Researcher: The target is a DUF7264 domain-containing protein from Mycobacteriales, possibly just one domain of it, and the binder is a nanobody.
Target sequence: MGYPTWRGDAPTRDITIYKGEDIKISGQLSRVVRDTNGAIVRDSSGRPQREPWVPPEGTEMYFVAYHKDASPDTKIPVSLDEHKFSTHIETTVAATIGDGDEFWLYIKTPDTPNGNPTVISTGTVSRRDPHGVQL
Starting nanobody: QVQLVESGGGLVQAEGSLRLSCLVSGDTSNIVFMGWYRQAPGKQREFVARIDFRGNTLYADSVRGRFTISKDNSKKTLYLQMGSLQPEDTAVYYCRLAKLDSYWGQGTQVTVSS

Predicted structure:
Amino acid sequence: MGYPTWRGDAPTRDITIYKGEDIKISGQLSRVVRDTNGAIVRDSSGRPQREPWVPPEGTEMYFVAYHKDASPDTKIPVSLDEHKFSTHIETTVAATIGDGDEFWLYIKTPDTPNGNPTVISTGTVSRRDPHGVQL
Amino acid sequence: QVQLVESGGGLVQAEGSLRLSCLVSGDTSNIVFMGWYRQAPGKQREFVARIDFRGNTLYADSVRGRFTISKDNSKKTLYLQMGSLQPEDTAVYYCRLAKLDSYWGQGTQVTVSS
Repeated sequence: MGYPTWRGDAPTRDITIYKGEDIKISGQLSRVVRDTNGAIVRDSSGRPQREPWVPPEGTEMYFVAYHKDASPDTKIPVSLDEHKFSTHIETTVAATIGDGDEFWLYIKTPDTPNGNPTVISTGTVSRRDPHGVQL
Repeated sequence: QVQLVESGGGLVQAEGSLRLSCLVSGDTSNIVFMGWYRQAPGKQREFVARIDFRGNTLYADSVRGRFTISKDNSKKTLYLQMGSLQPEDTAVYYCRLAKLDSYWGQGTQVTVSS
């Protein structure tokens, strides 16, 4: 990837949707530990240490599905409790998310007015229905 | 804020080729994908091709093998190379950029004459 301004280095994660099922997404926010000079603190294996990150008050998170066709994007708020996030997408909304749609899990802190939200995770949707299973 | 401007459309004979360009201005950070769509008179806008942040491409069945999507990050430009054009490819072609919201260009007309 020679273009970090397109997405940065957000983790990629594909999700599979089954007909008649809700979509549940949850996880935790973390950040790299840095010392008082801004240098990365590393464990005994040389890997960056990570710690839970509680974003500022007023932070918003979204799950956004970008449909393959030209229909409007599906944007769903994600609940945030300290460093933990979750969302539950009911089957009626989940049914509108199609095979090959791309999704984006996004966070926007209040200290970036006019700035774009930061991408936390992205991936492609695979849909597996009993009568229309994609191979 | 992002703006998209398409260019490169025109009149071309069947079996001909065109290359469409989409110039992106504004903040290009955190793009999920870019793509091309088209709308023929009296029809809904339909998917043509997309390229995501990893460089993965996806094509509509009707254009697979004839069209190629690509991007040039240094020029902030998305391309659609269209070959073996047929009259049914006649449409207004639109560029799409997905980041938090989707952004659309104004379109460029492609007309394929027999």
Where does it sit?

Modeller: On target strands carrying Y66, E102 and W104, the loop around K68 to D73, and the N-terminal stretch around W6. Nanobody numbering is sequential along the chain. All structures and changes in binding here are predicted, not measured. Each variant is compared with the parent, the best design so far.

Researcher: Binder V32, in CDR1, packs against target Y66, E102 and W104, while the backbone of K99, in CDR3, hydrogen-bonds to Y66. Assume V32Y+K99Y is introduced. Is binding predicted to drop?

Modeller: Yes, steeply, and no reliable pose emerges. Two bulky rings may crowd target Y66.

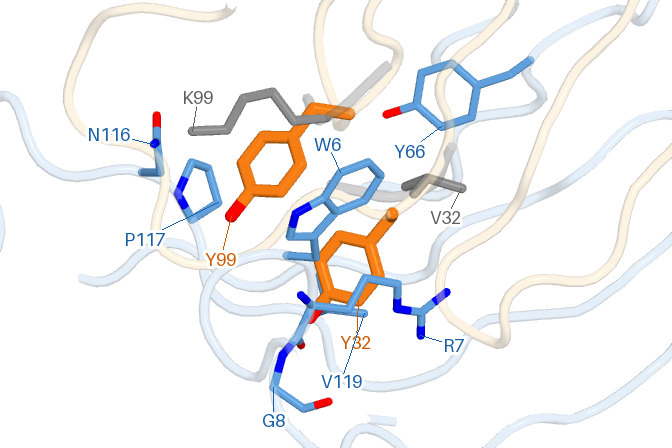
V32Y+K99Y laid onto the parent's pose near target W6, Y66 and V119, with old side chains gray, new ones orange and target residues blue. The close-ups each come from a single predicted structure, whose polar contacts are dashed; the discussion ignores those that don't recur across predictions.

Researcher: Binder F33, also in CDR1, lies against target Y66 and E102. Does F33N+K99N tend to improve or spoil binding?

Modeller: It is predicted to spoil it badly, leaving the placement uncertain. Asparagine probably cannot replace the ring's broad packing surface, though K99N may contribute.

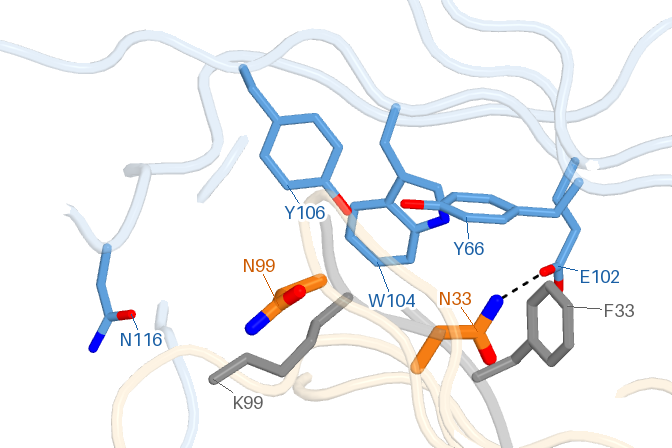
F33N+K99N with target Y66, E102 and W104.

Researcher: Binder R54, in CDR2, touches and hydrogen-bonds to target T12. Is R54L+K99F favourable?

Modeller: No, it is predicted to be very unfavourable, again without a trustworthy pose. Leucine cannot make that side-chain bond, but these failures all share a substitution at 99, so the cause is unclear.

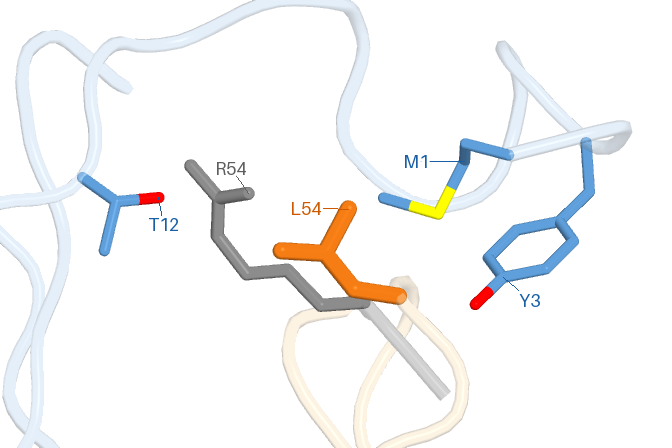
R54L laid onto the parent's pose near target M1, Y3 and T12.

Researcher: Binder I31 packs on target W6 and pairs with its backbone, and F53, in CDR2, contacts target M1, R7 and T122. Tell me whether I31N+F53Y affects binding.

Modeller: It doesn't appear to in the prediction, so the parent stays. N31 only grazes target W104, while Y53 packs against it. The N-terminal contacts may be dispensable, or the new packing may offset their loss.

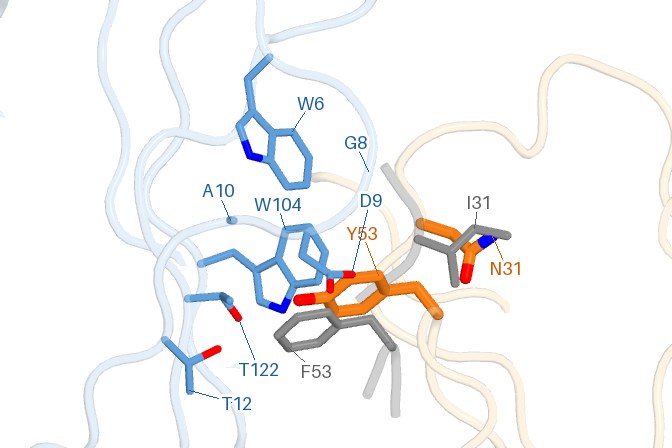
I31N+F53Y with target W6, W104 and T122.

Researcher: Binder L100, in CDR3, rests on target Y106 and P117, and its backbone bonds to Y66. Rate F53Y+L100P.

Modeller: Beneficial, the predictions say, and it becomes the parent. P100 keeps leucine's contacts, and Y53 packs on target W104 and V119. The pose shifts, and binder F47 gains a backbone bond with target K68. A more compact residue at 100 may let the nanobody settle better, though both substitutions could matter.

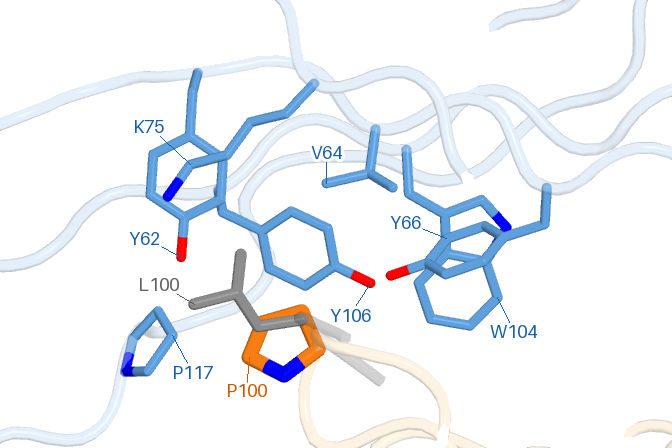
L100P with target Y66, Y106 and P117.

Researcher: From those contacts of binder Y53 and P100, does Y53F+P100A strengthen binding?

Modeller: Yes, it is predicted to, and this is the new parent. F53 lies on target W104 and T122. A100 gives up target Y106 but retains P117 and the Y66 bond. With another shift, binder D27 hydrogen-bonds to target N116, and N30 and V32 regain target V119 and Y66. Alanine's small size plausibly allows this fit.

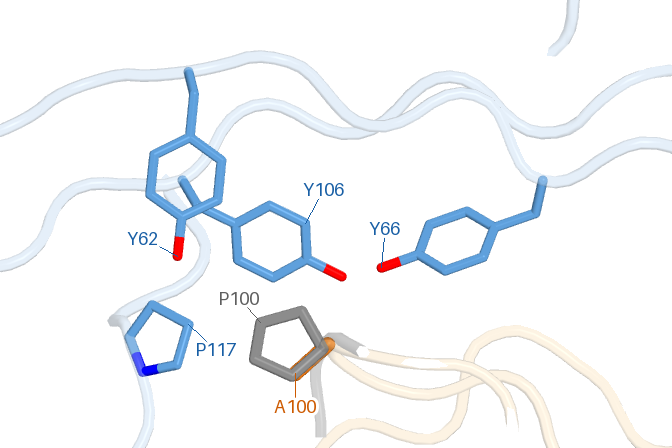
P100A with target Y66, Y106 and P117.

Researcher: Binder R54 now forms a salt bridge with target E102 and a hydrogen bond with T124, and F33 covers Y66 and E102. Assume F33L+R54Y is introduced. Is binding predicted to drop?

Modeller: Yes, it is predicted to drop. L33 keeps only target E102, and Y54 bonds to target T12 and T122. Those neutral bonds probably cannot repay the lost charge pair and ring packing.

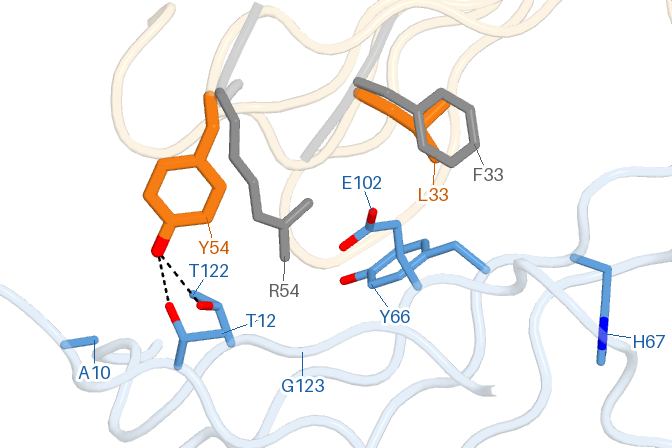
F33L+R54Y with target T12, Y66, E102 and T122.

Researcher: Binder F53 sits on target W104 and T122, and A100 on P117. Does F53L+A100P improve or spoil binding?

Modeller: It is expected to spoil it severely. P100 recovers target Y106, but L53 merely brushes G8, and the shifted binder's V32 and F33 leave target E102. Proline served in an earlier parent, so I suspect the missing ring at 53 more.

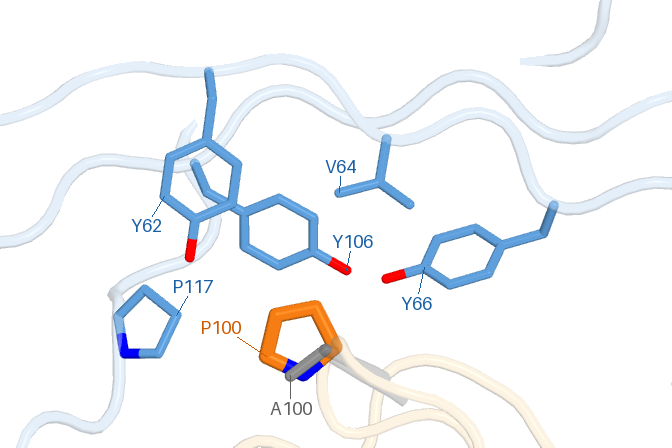
A100P with target Y66, Y106 and P117.

Researcher: Binder K99 now only skims target Y66 and N116. With F53 on target W104 as before, is F53L+K99F favourable?

Modeller: No, strongly unfavourable as modelled. F99 packs on target N116 and P117 and makes backbone bonds to Y66 and Y106, but L53 finds no lasting partner. The pose moves, breaking binder D27's bond to target N116. The added contacts seem not to compensate.

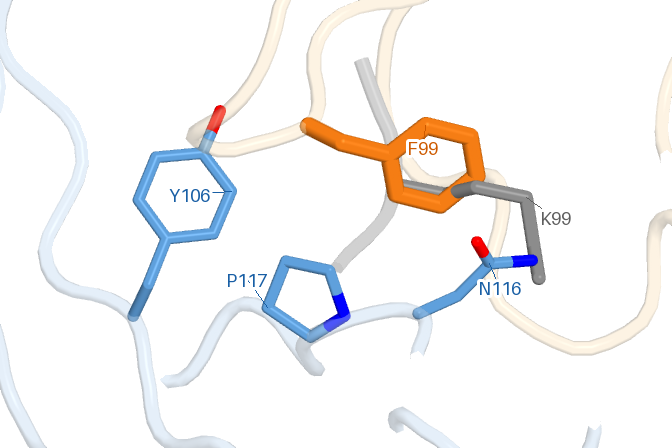
K99F near target Y106, N116 and P117, with the parent laid onto the new pose.

Researcher: Tell me whether F33I+R54G affects binding, given that both binder residues engage target E102, and F33 also Y66.

Modeller: It seems to: predicted binding weakens greatly, with no dependable pose. Glycine removes the salt bridge, and branched isoleucine is probably a poor substitute for a flat ring.

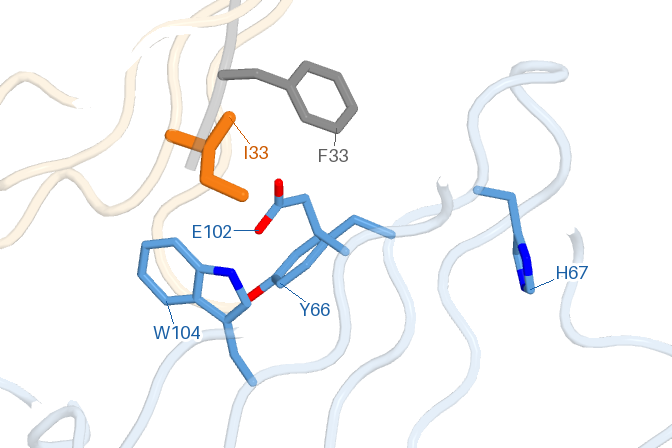
F33I with target Y66, E102 and W104.

Researcher: Binder D52, in CDR2, sits near the like-charged target E102, and S102, in CDR3, bonds to target D73 through backbone and side chain. Rate D52A+S102A.

Modeller: Very harmful, by prediction, and the placement is unresolved. Removing repulsion should help, so perhaps losing serine's hydroxyl outweighs it, or the aspartate supports CDR2's shape.

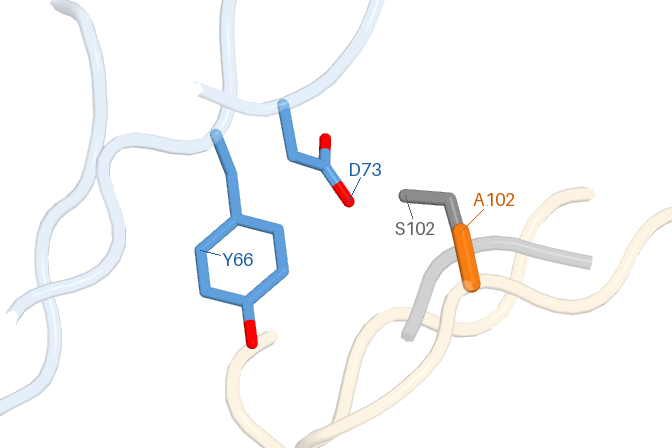
S102A with target Y66 and D73.

Researcher: Binder R50 hydrogen-bonds to the backbone of target G100, close to where F33 meets Y66 and E102. Does F33N+R50N strengthen binding?

Modeller: No, computed binding gets much weaker. N33 hardly reaches target Y66, and N50 holds no stable contact. The pose shifts, costing binder Y37 its bond to the target K68 backbone. Both asparagines look too short for these roles.

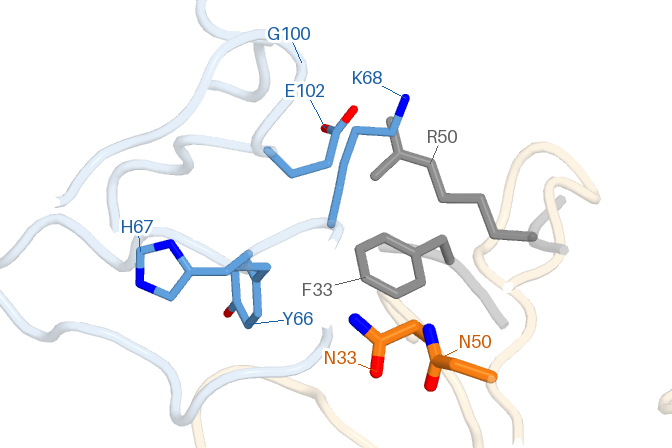
F33N+R50N with target Y66, K68, G100 and E102.

Researcher: Binder D101 lightly touches target D73, which S102 bonds to. Assume D101S+S102F is introduced. Is binding predicted to drop?

Modeller: Yes, sharply, with no convincing pose. Phenylalanine would put a bulky, nonpolar ring beside a carboxylate that had a hydroxyl partner. The effect of D101S cannot be separated.

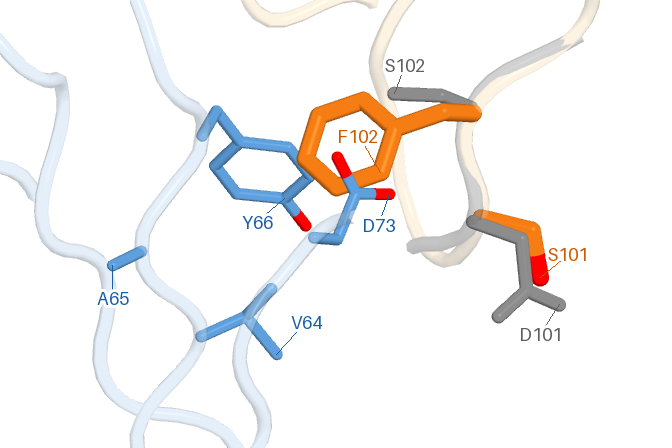
D101S+S102F laid onto the parent's pose near target Y66 and D73.

Researcher: Binder D52 neighbours target E102, and F53 packs on target W104 and T122. Does D52S+F53G improve or spoil binding?

Modeller: It spoils predicted binding considerably. S52 has no consistent contact, G53 only brushes target W6, R7 and G8, and binder R54 loses its salt bridge. Binder M34 and N73 pick up target W6, apparently a poor exchange for the ring and charge pair.

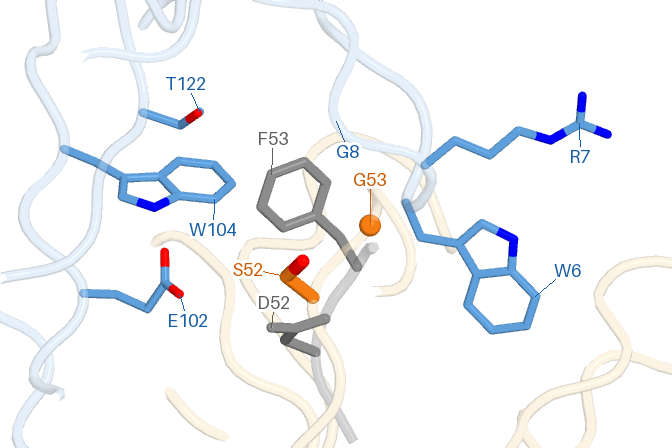
D52S+F53G with target W6, E102, W104 and T122.

Researcher: Binder A98, in CDR3, packs against target Y66, and S102 holds D73. Is A98E+S102T favourable?

Modeller: No, the prediction is highly unfavourable and gives no firm pose. Glutamate may be too large and charged for that spot. Threonine keeps a hydroxyl, but its extra methyl could also interfere.

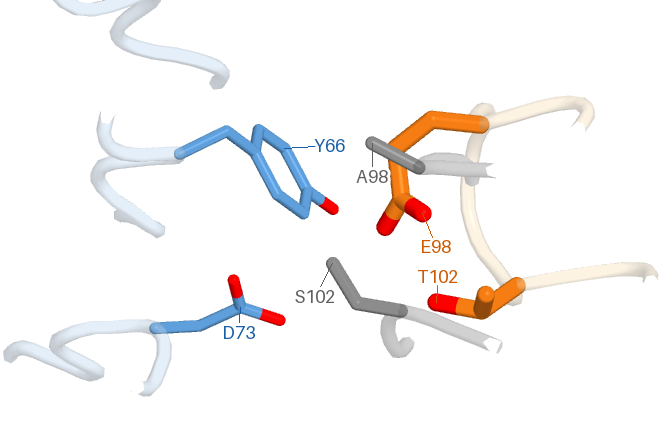
A98E+S102T with target Y66 and D73.

Researcher: Which design is best overall?

Modeller: The Y53F+P100A variant, with a confidently modelled interface and far better predicted binding than the start. Position 53 is back to phenylalanine, so the only net substitution is L100A.
Final nanobody: QVQLVESGGGLVQAEGSLRLSCLVSGDTSNIVFMGWYRQAPGKQREFVARIDFRGNTLYADSVRGRFTISKDNSKKTLYLQMGSLQPEDTAVYYCRLAKADSYWGQGTQVTVSS

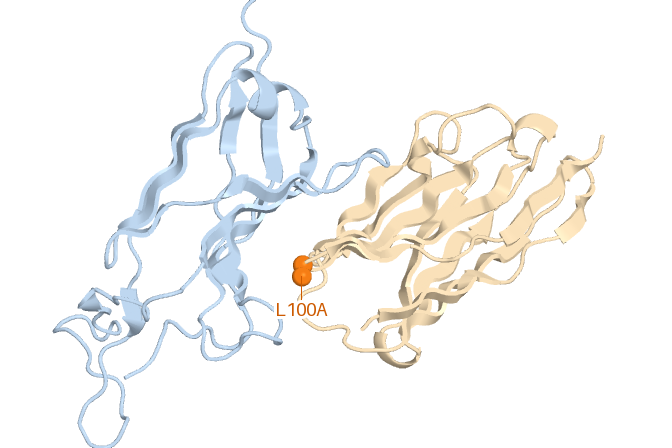
The final complex, with the target pale blue, the binder pale orange and the side chain that differs from the start as orange spheres.

Researcher: What does this target want from a binder?

Modeller: The predictions favour a small residue at binder 100, with alanine the best tried, beside target Y66 and P117. They favour covering target Y66 and W104 with the binder's compact V32 and A98 and aromatic rings at 33 and 53. Polar partners complete the fit: binder R54 for target E102, R50 for the G100 backbone, and S102 and R96 for D73. Framework Y37, R45, F47 and W104, never varied, hold the target's K68 to A70 loop.

The predictions argue against losing those rings or arginines, adding bulk or charge at 32 or 98, and replacing binder S102. Variants altering binder K99 or D52 also fare badly, although their contacts do not explain why. These substitutions all come in pairs, so only L100A has individual support.